# Antibody substitutions against the MutS2 Smr domain

The antibody Fv covers the end of a helix, the loop that follows it and the nearby C-terminal segment of its target, the Smr domain of endonuclease MutS2 from Ligilactobacillus salivarius.

Target sequence: LDLRGERYENAMVKVDRYIDAAVLAGYNSVTIIHGKGTGALRTGIINYLKQNKAVKNFEFASPNNGGNGATVVYFK

Starting Fv: VH: QVQLVQSGAEVKKPGASVKVSCKASGYTFNDYQMNWMRQAPGQGLEWMGWINTLADDPTYADKFQGRVTFTLDTSISTAYMELSRLRSDDTAVYYCARHQGEDQPFLGYWGQGTLVTVSS VL: DVVMTQSPLSLPVTLGQPASISCRSSQSLLYEFLGYQLHWYLQKPGQSPQLLIYLASKRASGVPDRFSGSGSGTDFTLKISRVEAEDVGVYYCMQRVNLPATFGQGTKLEIK

Predicted starting complex, target first:
Amino acid sequence: LDLRGERYENAMVKVDRYIDAAVLAGYNSVTIIHGKGTGALRTGIINYLKQNKAVKNFEFASPNNGGNGATVVYFK
Amino acid sequence: QVQLVQSGAEVKKPGASVKVSCKASGYTFNDYQMNWMRQAPGQGLEWMGWINTLADDPTYADKFQGRVTFTLDTSISTAYMELSRLRSDDTAVYYCARHQGEDQPFLGYWGQGTLVTVSS
Amino acid sequence: DVVMTQSPLSLPVTLGQPASISCRSSQSLLYEFLGYQLHWYLQKPGQSPQLLIYLASKRASGVPDRFSGSGSGTDFTLKISRVEAEDVGVYYCMQRVNLPATFGQGTKLEIK
Repeated sequence: LDLRGERYENAMVKVDRYIDAAVLAGYNSVTIIHGKGTGALRTGIINYLKQNKAVKNFEFASPNNGGNGATVVYFK
Repeated sequence: QVQLVQSGAEVKKPGASVKVSCKASGYTFNDYQMNWMRQAPGQGLEWMGWINTLADDPTYADKFQGRVTFTLDTSISTAYMELSRLRSDDTAVYYCARHQGEDQPFLGYWGQGTLVTVSS
Repeated sequence: DVVMTQSPLSLPVTLGQPASISCRSSQSLLYEFLGYQLHWYLQKPGQSPQLLIYLASKRASGVPDRFSGSGSGTDFTLKISRVEAEDVGVYYCMQRVNLPATFGQGTKLEIK
């Protein structure tokens, strides 16, 4: 999921929908591309992931795959 | 051409264990959960749980907690279900199944089933 | 656990006649904006289950348009407008709004 250039409120709705769809589709993990920017979107996504019960853990992508401009989400 | 191929039929005595294999092909094994179901003769389907094939992390339905173990051999894209302390009412066809994917929340790919018969 | 109750459990039908199967859940199957997480499977004799209808009303690829699904909340219906010989088997509804995933008891459709 690539959220670069999205308004914060729209991006958070897209994240919520994307995570729910991925869980229901039986994926083990997904990647969210949020960028670095001012950090507001990145922080919002991290806070969302901390509160989502389906999320086991998450981490920034490897340097070659977006670094701290992308987050890999692992499901339970 | 997603394909799930299960091991052959088994006959076991009460108290024994059985291990059913499910070999996957046609997709990246670690991308999707693997689900296990069973169906007793003349009865309906029952979900037993799943395993997160990337994290090697199973989730068991409460009914089977303590008797079932899901394991993996990712080097050969294979999932295993082991059921211990077998009883005659464990006689059933056991299925592995995978979700369709692409945001589709249903089990679209099923193995052919493995008949396990528990008799004295 | 979400209880799924099907009726009838046995459904003898004359070829060419309509058939209707009911599935009722113990709680709403709506999952926010993702729709009703209710799916219908057909298990033909000697075969693994195969998907007919997903998200209550959407036909799976290759499923004839004589099959339709409807319903909302806790009440769902599978209809076959004209039963064919190939439609024989056991029909299951299934939910995945909550774990564990649960199935209805099955409805055996037979040609009388």

All structures are computer models, and the effects on binding are predicted from them rather than measured. Numbering is sequential along each chain. Antibody residues are marked heavy or light, and unmarked residues belong to the target. Each mutant is made from, and compared with, the current lead.

## Heavy D103I

This CDR-H3 substitution is predicted to improve binding. The starting Fv has no reliable placement on the target, whereas heavy Ile103 rests against Ala21, Ala22 and Tyr27, and its backbone hydrogen-bonds to Tyr27. A hydrocarbon side chain probably suits these methyl groups and the aromatic ring better than a carboxylate, which is costly to remove from water. The mutant becomes the current lead.

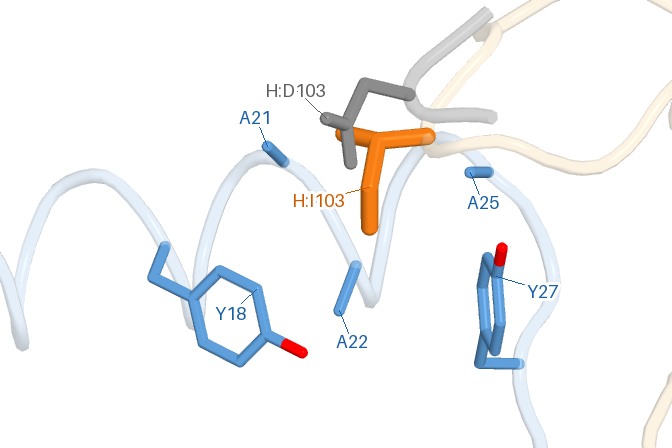
Heavy D103I near Ala21, Ala22 and Tyr27, with the old side chain gray, the new one orange and target residues blue. These views use one predicted model apiece and draw its polar contacts as dashes; some don't hold up in repeat predictions, and the text doesn't count them.

## Heavy D31L and Y32W

Predicted binding is greatly reduced. In the current lead, these CDR-H1 residues both hydrogen-bond to Asn28 through their backbones, and heavy Tyr32 lies against Tyr27. The mutant cannot be placed with confidence. Extra bulk may disturb the close approach of the two loops, but either substitution could be responsible.

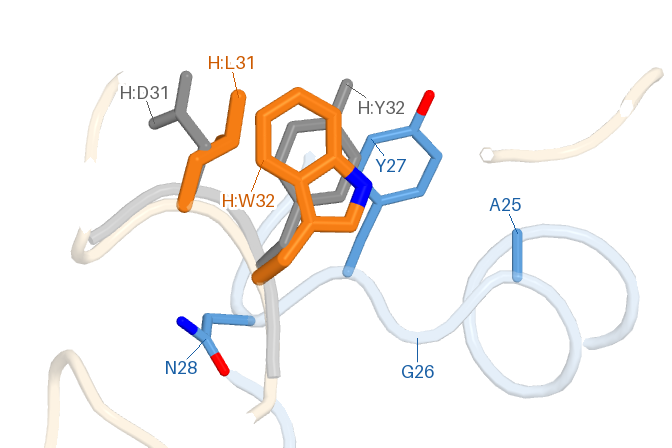
Heavy D31L and Y32W beside Gly26, Tyr27 and Asn28.

## Heavy Y32F

This mutant is expected to be a much weaker binder, and its modelled position is uncertain. Phenylalanine lacks only the hydroxyl of heavy Tyr32 and could in principle keep both the Tyr27 packing and the backbone bond to Asn28, so those contacts do not explain the loss.

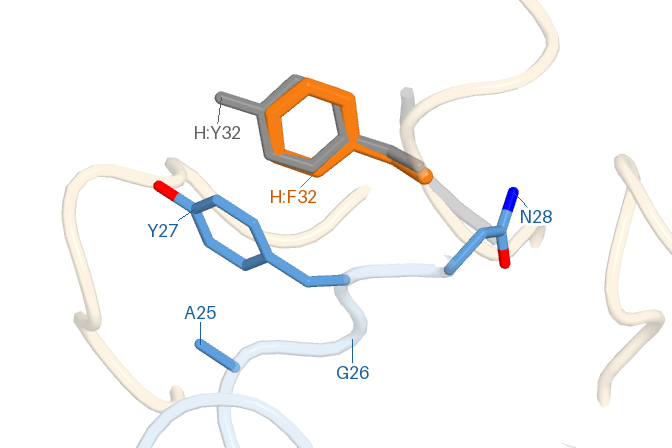
Heavy Y32F with Tyr27 and Asn28.

## Light Y31S and L34W

The CDR-L1 pair is predicted to impair binding severely. In the current lead, light Tyr31 covers Asp20 and Leu24, while light Leu34 meets Asp20 and Ala21. No dependable complex emerges for the mutant. Shrinking one side chain and enlarging the other may spoil the fit along the helix.

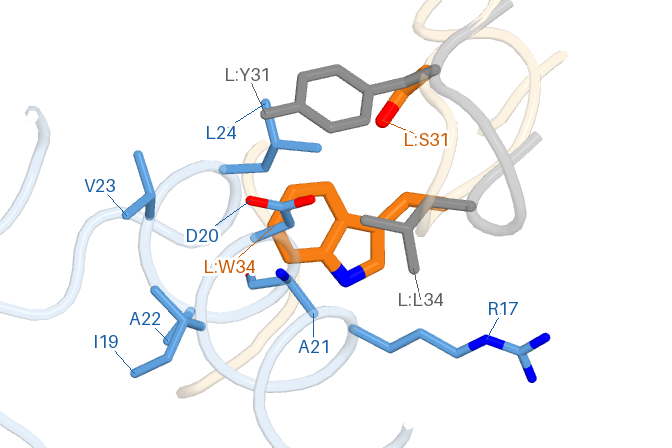
Light Y31S and L34W, overlaid on the earlier design's pose, near Asp20, Ala21 and Leu24.

## Heavy Y32H and H99V

Predicted binding is sharply reduced, and the mutant's orientation is unresolved. It replaces both the ring beside Tyr27 and heavy His99, which contacts Ala25 and Gly26 and hydrogen-bonds to the Leu24 backbone. The two effects cannot be separated.

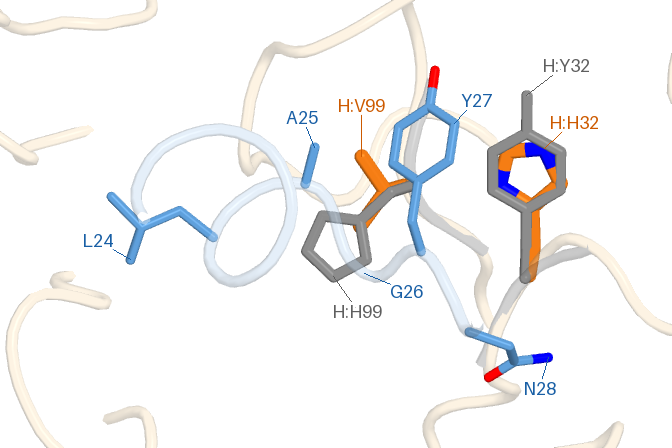
Heavy Y32H and H99V, overlaid on the earlier design's pose, along Leu24 to Asn28.

## Heavy Q33R and light Y31R

Together these substitutions are predicted to strengthen binding greatly. Heavy Arg33 keeps the glutamine's packing and backbone bond with Gly26, loses a bond to Asn28 and gains one to the Lys76 backbone. Light Arg31 still lies against Asp20 and Leu24 but adds a salt bridge to Asp20. Elsewhere, heavy Ile103 reaches Tyr18, and light Arg96 bonds to the Val23 backbone.

Arginine plausibly suits both sites because its long stem can pack while its charged tip reaches oxygen atoms. Neither substitution is tested alone, and both pass into the current lead.

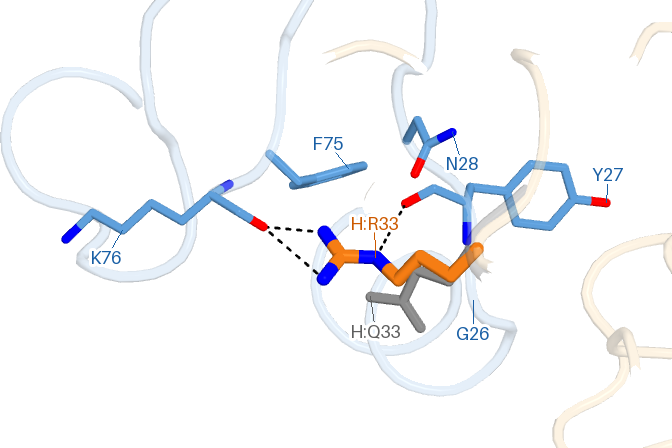
Heavy Q33R among Gly26, Asn28 and Lys76.

## Heavy N30T and H99P

Predicted binding is essentially unchanged. Heavy Thr30 preserves the backbone bond to Asn28. Heavy Pro99 still meets Ala25 and Gly26 but cannot donate histidine's hydrogen bond to Leu24.

New packing appears between heavy Ile103 and Ala22, heavy Phe106 and Ala25, and light Leu34 and Arg17. Meanwhile, heavy Pro105 leaves Leu24 and light Arg96 loses its bond to Val23. Gains and losses may cancel, and the current lead stays.

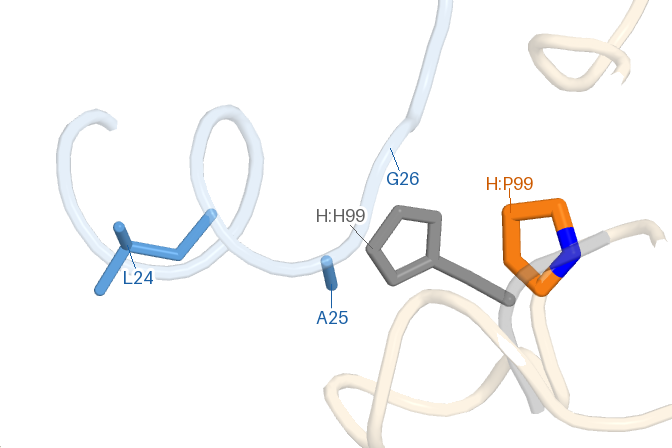
Heavy H99P beside Leu24, Ala25 and Gly26.

## Heavy G101M and light F33K

The result is expected to be a far weaker binder, with no trustworthy model of its interface. In the current lead, heavy Gly101 only grazes Tyr27, and light Phe33 rests on Arg17. Methionine may crowd CDR-H3, or lysine may be repelled by the like-charged Arg17.

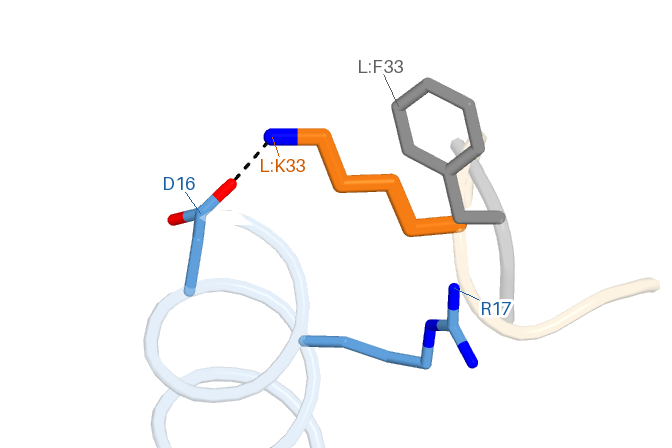
Light F33K near Asp16 and Arg17.

## Light Q37W

This single substitution is predicted to weaken binding markedly. Light Gln37 sits against Leu24, and with tryptophan there the Fv finds no convincing placement. Although Leu24 is hydrophobic, the space beside it is probably too tight for an indole ring.

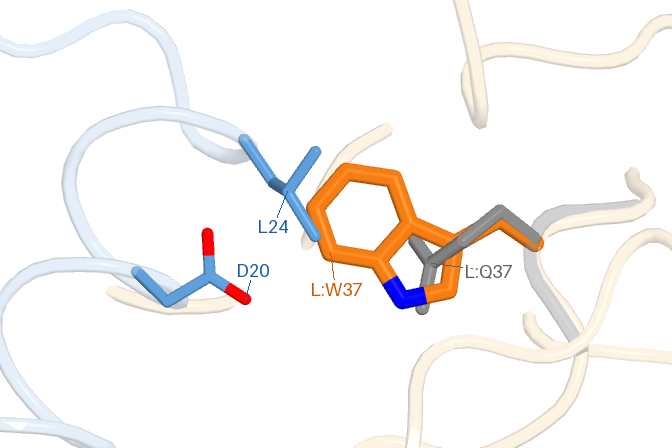
Light Q37W, overlaid on the earlier design's pose, with Asp20 and Leu24.

## Heavy R33W and L54V

Predicted binding is greatly reduced, and the mutant's contacts are too uncertain to assign. In the current lead, heavy Arg33 spans Gly26 and the Lys76 backbone, while heavy Leu54 in CDR-H2 touches Asn28 and Tyr74. Rigid tryptophan may not follow arginine's path, and valine may fall short of leucine's partners.

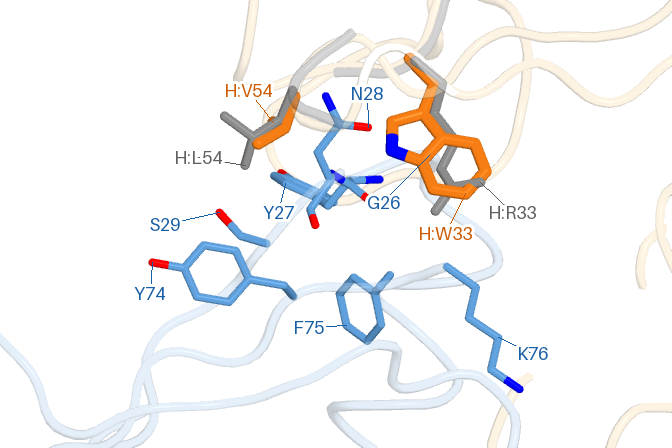
Heavy R33W and L54V, overlaid on the earlier design's pose, near Gly26, Asn28, Tyr74 and Lys76.

## Heavy N30T and I103L

Predicted binding is improved. Heavy Thr30 makes the same backbone bond to Asn28 as asparagine. Heavy Leu103 retains isoleucine's contacts with Tyr18, Ala21 and Tyr27 and adds Ala22. Leucine branches farther from the backbone and may fill this patch better, though a contribution from threonine cannot be excluded. Both substitutions join the current lead.

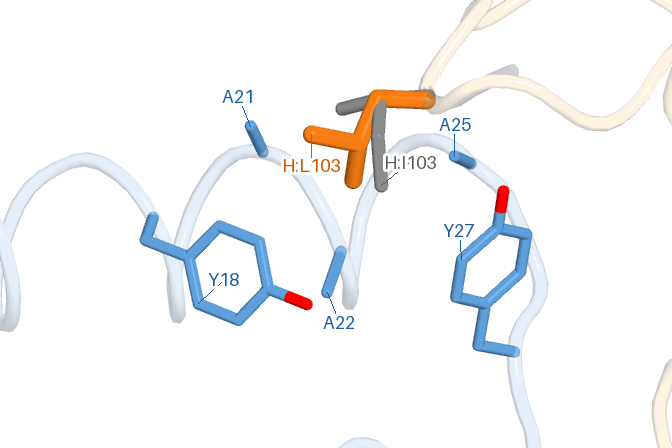
Heavy I103L among Tyr18, Ala21, Ala22 and Tyr27.

## Heavy D31S and P105G

These substitutions are predicted to impair binding substantially. Heavy Ser31 keeps the backbone bond with Asn28, but heavy Gly105 merely brushes Leu24 and Ala25, where proline packs against Leu24. The hydrogen bonds from heavy Tyr32 to Asn28 and heavy His99 to Leu24 also disappear. Glycine may loosen CDR-H3, although serine could share the blame.

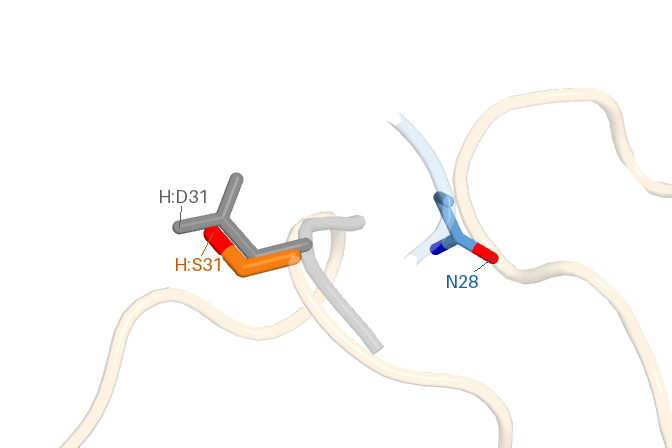
Heavy D31S beside Asn28.

## Heavy D31N and light R31N

A much weaker binder is expected. Heavy Asn31 maintains the backbone bond with Asn28, while light Asn31, shorter than arginine and neutral, loses the Asp20 salt bridge and scarcely reaches Leu24. Light Leu34 parts from Asp20, light Gln37 parts from Leu24, and heavy Tyr32 loses its bond to Asn28. The pattern suggests that light Arg31 helps hold CDR-L1 on the helix, without isolating its effect.

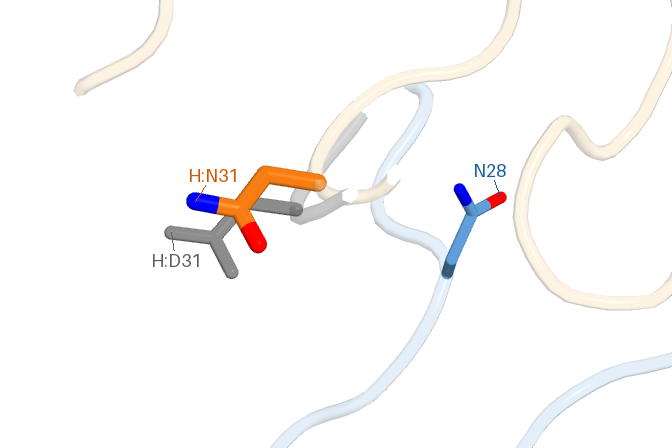
Heavy D31N next to Asn28.

## Heavy H99V and G101S

Predicted binding is strongly reduced. Heavy Val99 keeps Ala25 but loses Gly26 and the bond to Leu24, and heavy Ser101, like glycine, hardly meets Tyr27. Heavy Trp50 picks up Gly26, while heavy Pro105 loses Leu24. Branched valine, or the loss of glycine's conformational freedom, may reshape CDR-H3.

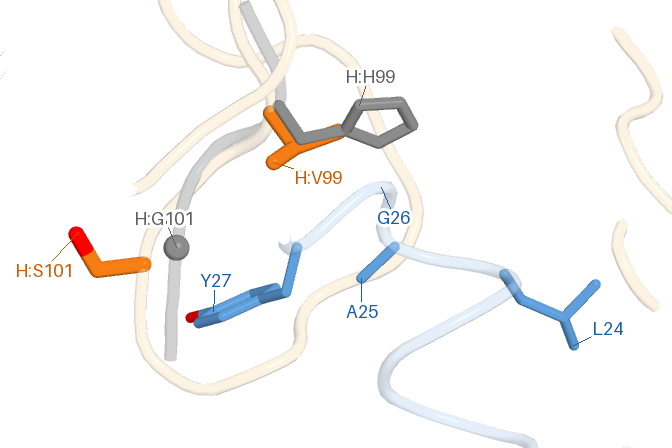
Heavy H99V and G101S along Leu24 to Tyr27.

## Heavy H99A

Alanine here is predicted to weaken binding. Of histidine's contacts, only a faint touch on Ala25 remains, and heavy Leu103 also loses Ala21. Since the proline-containing mutant holds its level without the Leu24 hydrogen bond, lost packing against Ala25 and Gly26 may be the larger cost.

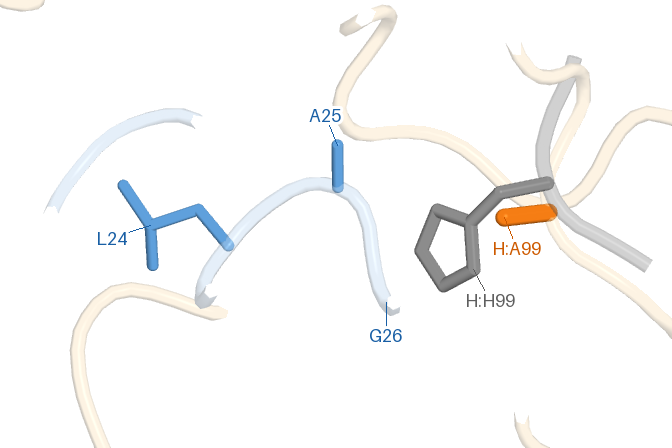
Heavy H99A with Leu24, Ala25 and Gly26.

## Heavy H99W and G101I

This pair is predicted to impair binding severely, leaving no well-defined complex. Heavy His99 already lies against the helix end, and heavy Gly101 skirts Tyr27, so larger side chains may overfill the space or distort the loop.

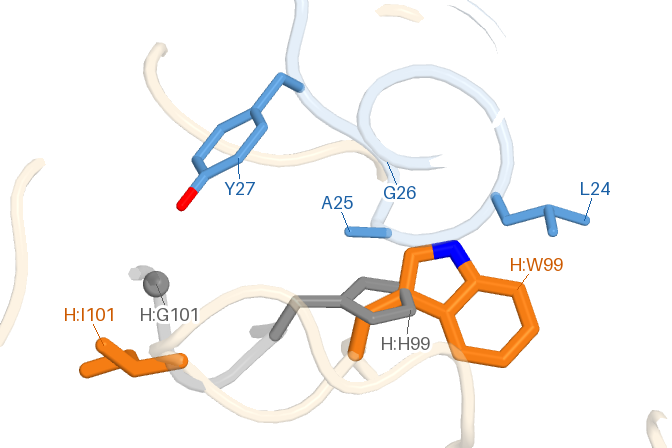
Heavy H99W and G101I near Leu24, Ala25, Gly26 and Tyr27.

## The final lead and what the target wants

The best design carries heavy N30T, Q33R and D103L with light Y31R. Its interface is confidently modelled, and predicted binding is greatly improved over the start.

Final Fv: VH: QVQLVQSGAEVKKPGASVKVSCKASGYTFTDYRMNWMRQAPGQGLEWMGWINTLADDPTYADKFQGRVTFTLDTSISTAYMELSRLRSDDTAVYYCARHQGELQPFLGYWGQGTLVTVSS VL: DVVMTQSPLSLPVTLGQPASISCRSSQSLLREFLGYQLHWYLQKPGQSPQLLIYLASKRASGVPDRFSGSGSGTDFTLKISRVEAEDVGVYYCMQRVNLPATFGQGTKLEIK

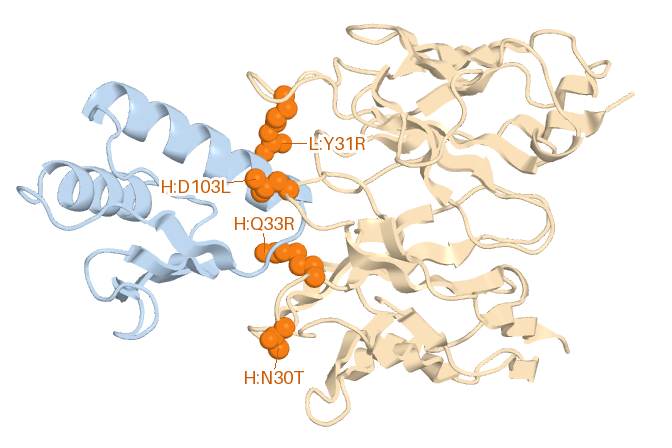
The final complex, with the target pale blue, the antibody pale orange and side chains that differ from the start as orange spheres.

Along the helix, the predictions favor an aliphatic side chain at heavy 103, against Tyr18, Ala21, Ala22 and the adjacent Tyr27. They also favor a long, positive side chain at light 31 to pair with Asp20. Heavy Pro105 and light Arg31, Gln37 and Arg96 surround Leu24, while light Phe33 and Leu34 extend the packing toward Arg17.

At the loop, they favor keeping the backbone hydrogen bonds from heavy 30–33 to Gly26 and Asn28, with tyrosine at heavy 32 and arginine at heavy 33 reaching Lys76. Heavy Asn52, Thr53 and Leu54 add contacts around Asn28. Heavy 99 appears to need a side chain that meets both Ala25 and Gly26, as histidine does.

The predictions disfavor heavy Y32F, heavy H99A and light Q37W individually. With less certainty, because the substitutions come in pairs, they also argue against tryptophan at the other positions where it is tried, replacing heavy Gly101 or Pro105, shortening light 31, and placing a positive charge beside Arg17.